# Designing a minibinder against a lipoyl-binding domain

A lone lysine sits on a hairpin turn amid a largely acidic site. The target is a lipoyl-binding domain-containing protein from Clostridia, and the binder is an 86-residue helical minibinder. Nothing here is measured: all structures and effects on binding are computed.

Target sequence: MAEIITMPRLGSTMKEGTIIEWLKKEGDHIDEGEELFVVETSKLTNEVESEVEGFLLKILAEAADEDADETAAIPCQSPVCIIGEKDEDISDLLEQCK

Starting binder: SELHKLVKNFSPELKYVAYRTIRFLRKLAKKGVKDYETVILTSKTGKEIIEGIKNLSKEDKRKLRNVLKKFPKYVSNLDLEVLFNQ

Folding the sequences together gives this model.
């Protein structure tokens, strides 16, 4: 069953983070504990690990444009990707992320 | 990415400085900047990077310097002492 993965709260004062790099591509298989993306928060940079096993079916929040002067931070709990079974139909989940 | 592989075992604070530095230098290279030193010393981002480097331990400065040397394409137009000896 596919799951919507959200921006995690990595620290007690964290309200948002900027995805600076995706470490996986749509279609990749993901093991539990595998690194998904690099997030920047309050002068700290860390990897976010998957809490589930599955396939990365859809990236919902793209990495920040390196060339932009300003990049939008993503609030904690906001959707960032969908992980599920290979080729799983996620039409209903995509509707939820509107 | 090549950068992530080089820094994955760094502290979160050092990763932050490393990512900011390399991405900034890459941006300068893409824009065709010829005088990196002037841009670094006069820009908000360049000044922030220099301040971040000043706050690093001697060991972390050495680690960062070694990572930067792995990107000669972006660093060849820059005397690294501009970043480390401010």
């Amino acid at each position: 069953m596919a799951e919507i993965i959200t921006m995690p709260r990595l620290g007690s004062t964290m309200k948002e983070g900027t995805i600076i790099e995706w470490l996986k591509k749509e279609g990749d298989h993901i093991d539990e504990g595998e690194e998904l993306f690099v997030v920047e928060t309050s002068k700290l940079t860390n990897e976010v690990e998957s809490e589930v096993e599955g396939f990365l079916l859809k990236i919902l929040a793209e990495a920040a444009d390196e060339d932009a002067d300003e990049t939008a931070a993503i609030p904690c709990q906001s959707p960032v990707c969908i992980i599920g079974e290979k080729d799983e139909d996620i039409s209903d989940l995509l509707e939820q992320c509107k | 990415s090549e950068l992530h592989k080089l820094v994955k075992n760094f502290s979160p604070e050092l990763k932050y400085v490393a990512y900011r530095t390399i991405r900034f230098l890459r941006k300068l290279a893409k824009k065709g900047v010829k005088d990196y030193e002037t841009v670094i010393l006069t820009s908000k981002t360049g000044k922030e990077i220099i301040e971040g480097i000043k706050n690093l331990s001697k060991e972390d400065k050495r680690k960062l310097r070694n990572v930067l040397k792995k990107f000669p394409k972006y660093v060849s137009n820059l005397d690294l002492e501009v970043l480390f000896n401010q």

The binder lays its second helix across the site, and the starting design is the first running best. Residues belong to the binder unless identified as the target's.

## Arg23Leu, Arg26Ser and Lys30His

Arg23 hydrogen-bonds to the target's Ile20 backbone, while Arg26 and Lys30 form salt bridges with target Glu66 and Asp67. How does replacing all three affect recognition?

Prediction: Recognition suffers badly. No reliable pose emerges, plausibly because the helix loses positive charge facing an acidic loop.

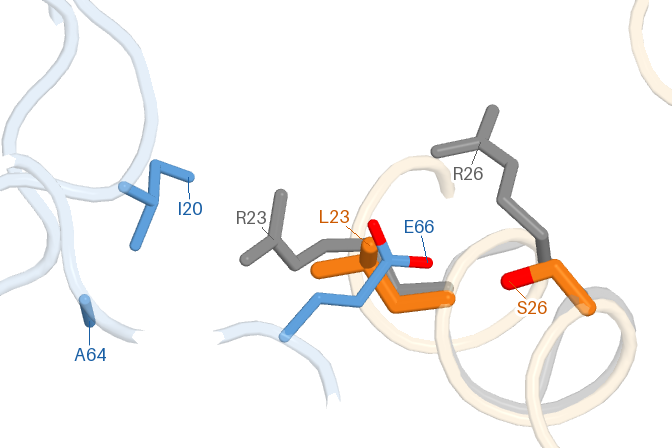
Arg23Leu and Arg26Ser are overlaid on the earlier pose near target Ile20 and Glu66, with old side chains gray, new ones orange and target residues blue. The close-ups each come from a single predicted structure, whose polar contacts are dashed; some don't hold up in repeat predictions, and the text doesn't count them.

## Lys15Val, Tyr16Leu and Tyr19Ala

Lys15 pairs with target Glu47, Tyr16 rests on target Glu40, Lys43 and Leu44, and Tyr19 covers target Ile20, Val38 and Thr45. What would you expect from these smaller replacements?

Prediction: Expect much weaker binding. The model cannot place the binder confidently; losing a salt bridge and both rings probably removes too much grip.

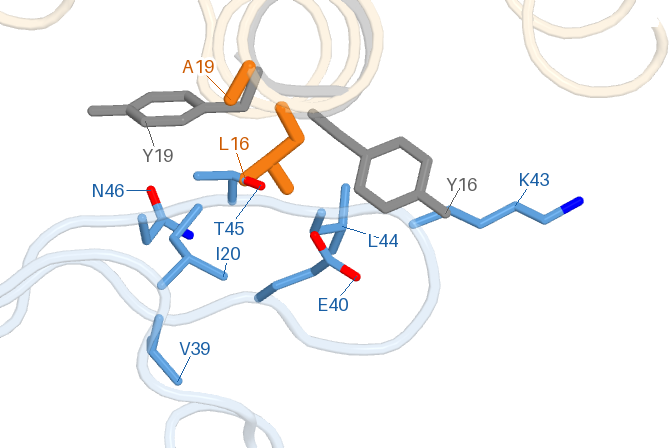
Tyr16Leu and Tyr19Ala are overlaid on the earlier pose near target Ile20, Lys43 and Leu44.

## Lys27Tyr, Arg65Tyr and Val75Thr

Lys27 touches target Asp67 and pairs with target Asp69; Arg65 and Val75 make no lasting target contact. Can this variant out-bind the running best?

Prediction: Yes, it can, and all three edits carry forward. Tyr27 lies against target Ala68 and Asp69, and Arg23 gains a hydrogen bond to the target's Asp65 backbone. The ring may suit this loop, although the other edits, still away from the target, could contribute.

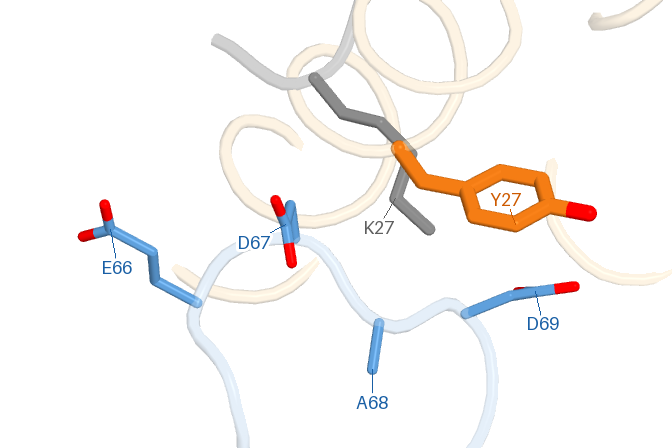
Lys27Tyr is shown beside target Asp67, Ala68 and Asp69.

## Pro12His, Arg23Met and Arg26Tyr

Pro12 touches target Leu44 and Asn46, and its backbone bonds to that of target Thr45. Both arginines contact target Glu66. If we introduce these edits, does binding go down?

Prediction: Yes, it drops sharply, leaving no convincing pose. Lost charge, crowding at position 12, or both could be responsible.

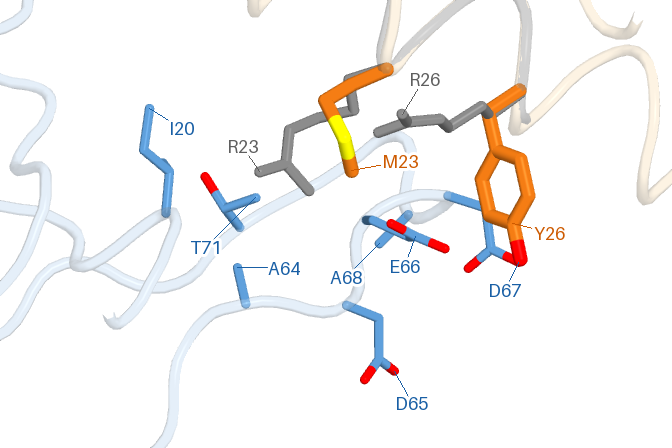
Arg23Met and Arg26Tyr are overlaid on the earlier pose near target Asp65, Glu66 and Asp67.

## Lys8Tyr, Pro12Trp and Tyr16Leu

Lys8 only brushes target Glu47, while Pro12 and Tyr16 both rest on target Leu44. Is binding worse or better with these edits?

Prediction: Far worse. The binder's placement becomes uncertain. Tryptophan may be too bulky where the two backbones meet, though its effect is not isolated.

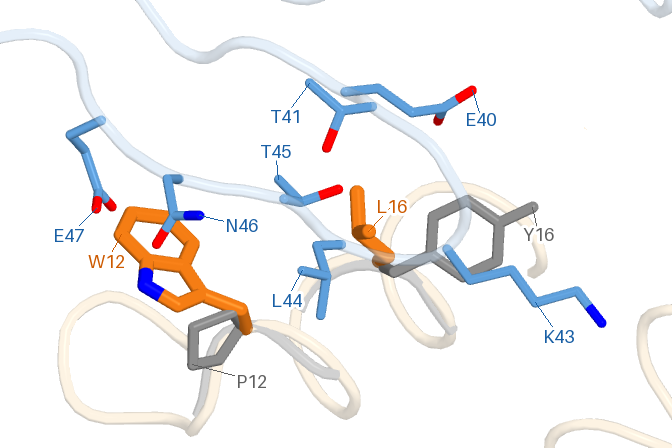
Pro12Trp and Tyr16Leu are overlaid on the earlier pose near target Leu44, Thr45 and Asn46.

## Tyr16Gly

Tyr16 leans on target Glu40, Lys43 and Leu44. What does removing its side chain do to recognition?

Prediction: Recognition looks essentially the same, and the running best stays. Glycine hardly reaches the target, but Arg20 and Arg23 gain salt bridges to target Glu40, and Lys15 hydrogen-bonds to target Asn46. These may offset the lost packing.

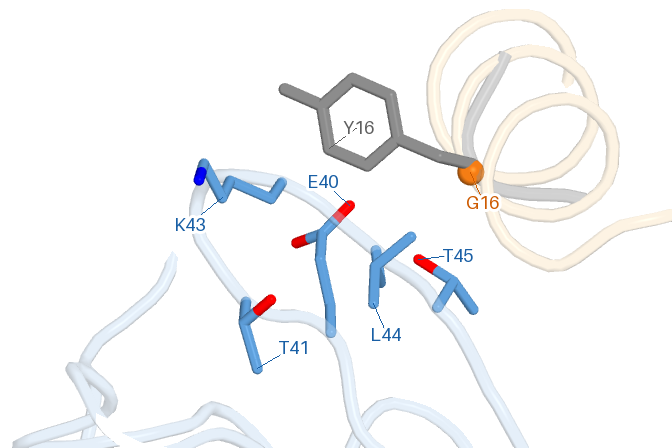
Tyr16Gly is shown beside target Glu40, Lys43 and Leu44.

## Arg26Lys

Arg26 touches target Glu66 and Asp67, forming a salt bridge with the former. What would you expect from a lysine here?

Prediction: Expect stronger binding, and the edit is kept. Lys26 preserves those contacts, while Arg23 trades its bond to the target's Asp65 backbone for a salt bridge with target Glu40. The slimmer side chain may let its neighbour settle more favorably.

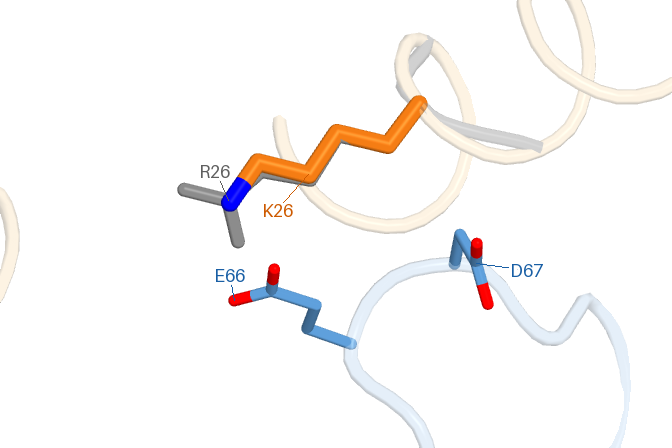
Arg26Lys is shown beside target Glu66 and Asp67.

## Tyr19Trp, Arg20Val and Lys30Leu

Tyr19 hydrogen-bonds to target Glu21, while Arg20 and Lys30 pair with target Asp69 and Asp67. Can this variant out-bind the running best?

Prediction: No, it falls far short. Trp19 still covers target Ile20 and Val38 but lacks the hydrogen bond, and Val20 and Leu30 merely graze the target. Hydrophobic side chains seem poor substitutes for charges facing the aspartates.

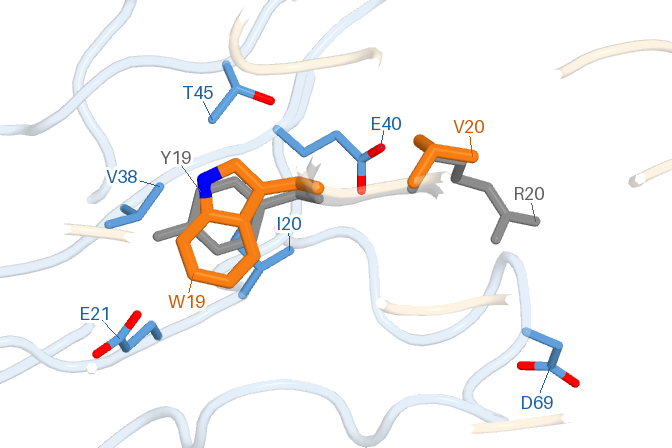
Tyr19Trp and Arg20Val are shown near target Glu21, Val38, Glu40 and Asp69.

## Pro12Arg, Arg23Met and Phe24Tyr

Pro12 sits against target Leu44 and Asn46, Arg23 pairs with target Glu40, and Phe24 touches target Asp69. With these edits, does binding go down?

Prediction: Yes, steeply, and no dependable pose remains. Methionine cannot form Arg23's salt bridge, and arginine may crowd position 12; either could contribute.

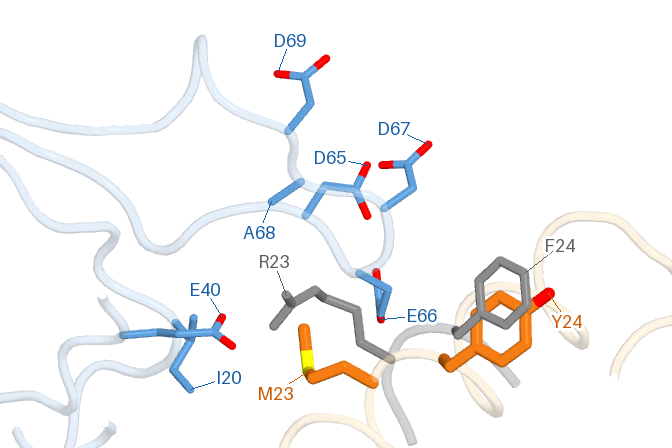
Arg23Met and Phe24Tyr are shown near target Glu40, Glu66 and Asp69.

## Leu78Val

Leu78 lies in a loop without persistent target contact. Is binding worse or better with valine?

Prediction: Neither; it is about unchanged, and the edit is not kept. Val78 also stays clear of the target, which likely explains the tie, though Arg23 gains contact with target Ala68.

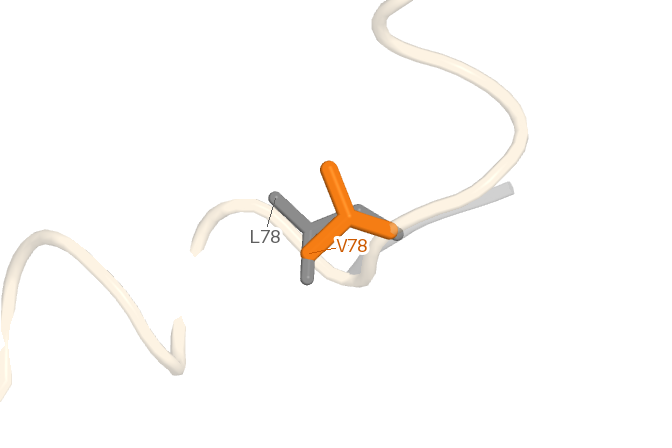
Leu78Val is shown with no target residue close enough to draw.

## Tyr16Leu, Phe24Trp and Tyr27His

Tyr16 rests on the target's hairpin, Phe24 on target Asp69, and Tyr27 on target Ala68 and Asp69. How does recognition respond to these edits?

Prediction: Recognition suffers greatly. Leu16 keeps tyrosine's partners, but Trp24 loses contact and His27 only skims target Asp69. Tyr19 also loses its bond to target Glu21, suggesting a looser fit along the helix.

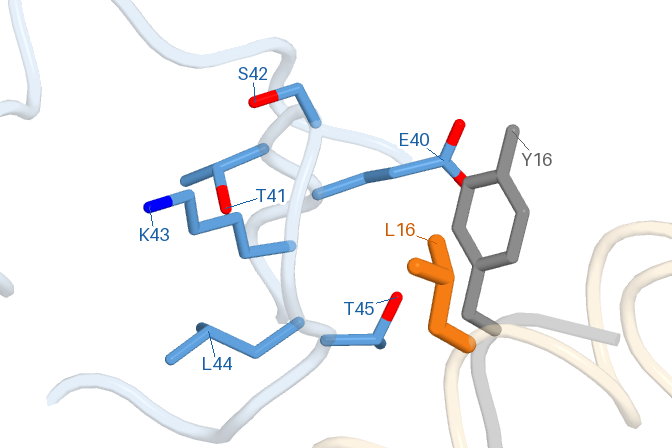
Tyr16Leu is shown beside target Glu40, Lys43 and Leu44.

## Pro12Ser, Tyr16Trp and Phe24Tyr

Pro12 and Tyr16 flank target Leu44, and Phe24 meets target Asp69. What would you expect from changing all three?

Prediction: Expect stronger binding; this becomes the running best. Ser12 keeps the backbone bond to target Thr45 and hydrogen-bonds to target Asn46. Trp16 retains the packing and bonds to the target's Ser42 backbone, while Tyr24 stays on target Asp69. The added hydrogen bonds probably help, but no edit can claim the gain alone.

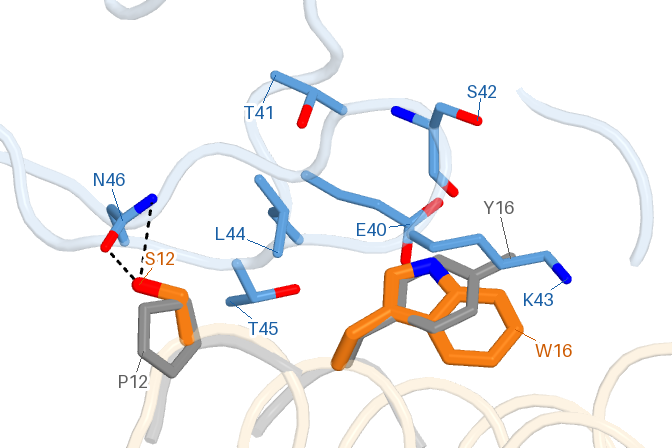
Tyr16Trp and Pro12Ser are shown beside target Ser42, Leu44 and Asn46.

## Trp16Val

Trp16 covers target Glu40, Lys43 and Leu44 and bonds to the target's Ser42 backbone. Can the valine variant out-bind the running best?

Prediction: No, it falls far short, without a trustworthy pose. Valine can supply neither the broad surface nor the hydrogen bond. Yet glycine was tolerated in an earlier design, so size alone is no explanation; valine's branched shape or the changed surroundings may matter.

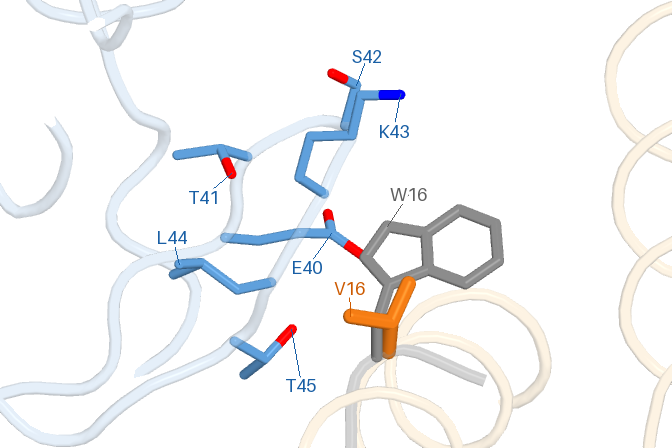
Trp16Val is shown beside target Glu40, Ser42, Lys43 and Leu44.

## Arg23Gln, Tyr27Leu and Glu48Gln

Arg23 links target Glu40, Glu66 and Ala68, Tyr27 lies on target Ala68 and Asp69, and Glu48 brushes target Lys43. Do these edits bring binding down?

Prediction: Yes, it drops heavily. Gln23 makes only glancing contacts, Leu27 touches target Asp67 and Asp69, and Gln48 loses touch. Arg20 and Tyr24 both leave target Asp69, suggesting a weakened hold on the acidic loop.

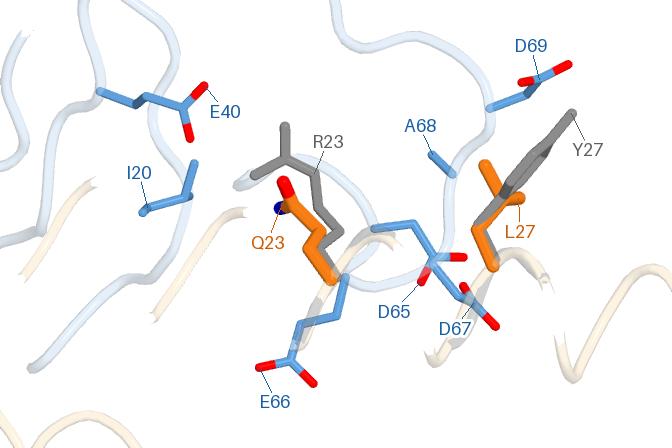
Arg23Gln and Tyr27Leu are shown near target Glu40, Glu66 and Asp69.

## Ser1Asn, Tyr27Arg and Glu51Lys

Ser1 hydrogen-bonds to target Glu21, Tyr27 rests on target Ala68 and Asp69, and Glu51 pairs with target Lys43. Is binding worse or better with these edits?

Prediction: Much worse. Asn1 keeps only its backbone bond, and Lys51 loses contact, perhaps repelled by target Lys43. Arg27 pairs with target Asp69, but Arg20 loses that partner and Arg23 its salt bridge to target Glu40. The added charge may disrupt existing pairs.

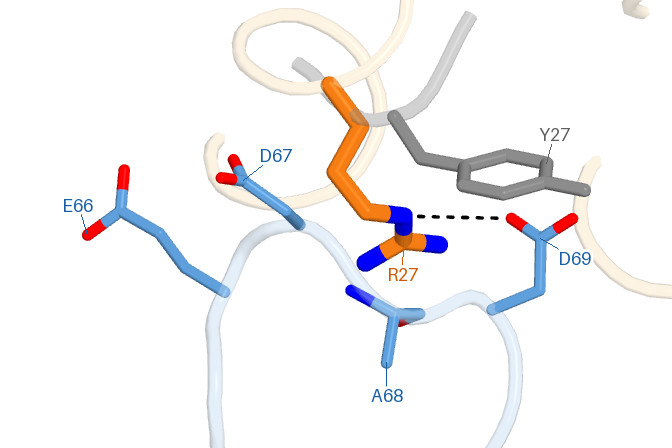
Tyr27Arg is shown beside target Glu66, Asp67, Ala68 and Asp69.

## Ser1Asn, Arg23Tyr and Tyr24Phe

Ser1 bonds to target Glu21, Arg23 pairs with target Glu40, and Tyr24 touches target Asp69. What happens to recognition with these edits?

Prediction: Recognition suffers severely. Asn1 loses contact, Tyr23 rests only on target Ile20, and Phe24 scarcely reaches target Asp69. His4 and Tyr19 also lose hydrogen bonds to target Glu47 and Glu21, so the damage probably extends beyond the edited positions.

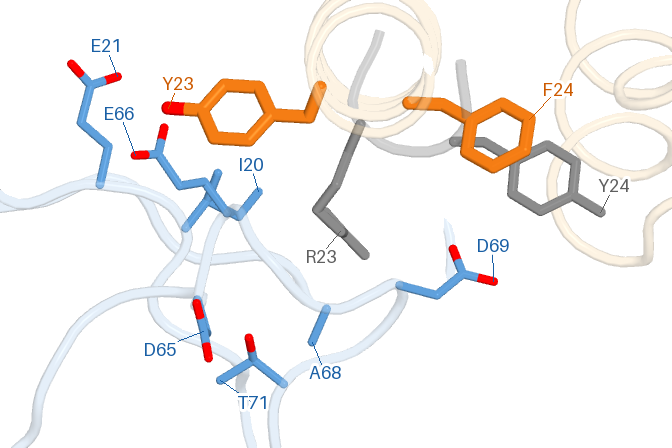
Arg23Tyr and Tyr24Phe are shown near target Ile20, Glu66 and Asp69.

## What this target wants

The best design carries Pro12Ser, Tyr16Trp, Phe24Tyr, Arg26Lys, Lys27Tyr, Arg65Tyr and Val75Thr. It is predicted to bind far better than the start, with a confidently modelled interface.

Final binder: SELHKLVKNFSSELKWVAYRTIRYLKYLAKKGVKDYETVILTSKTGKEIIEGIKNLSKEDKRKLYNVLKKFPKYTSNLDLEVLFNQ

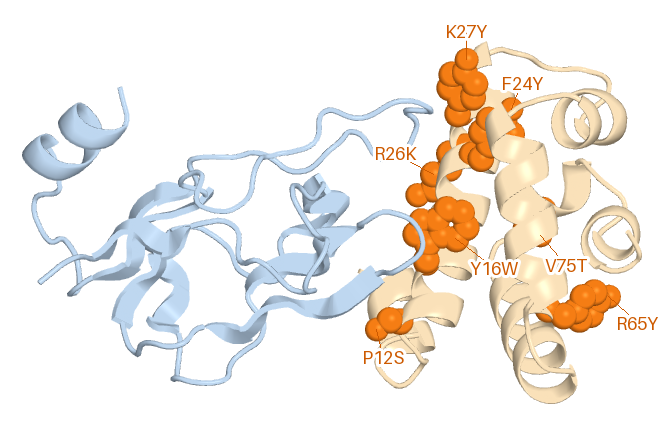
The final complex shows the target in pale blue, the binder in pale orange and the changed side chains as orange spheres.

The predictions favor a second helix that holds both the target's hairpin and its acidic loop. At the hairpin, they favor small, polar Ser12 together with broad, hydrogen-bonding Trp16. Tyr19 covers target Ile20 and Val38 while bonding to target Glu21. Ser1, His4 and Lys15 add polar contacts with target Glu21 and Glu47.

Toward the acidic loop, they favor positive Arg20, Arg23, Lys26 and Lys30, with tyrosines at 24 and 27 resting on target Asp69. Charge needs the right partner: negative Glu51 is what meets target Lys43.

The predictions argue against valine at 16 and, less directly, against leucine there, bulky residues at 12, uncharged replacements for Arg23 and a positive charge at 51. Of these warnings, only the first rests on an edit made alone.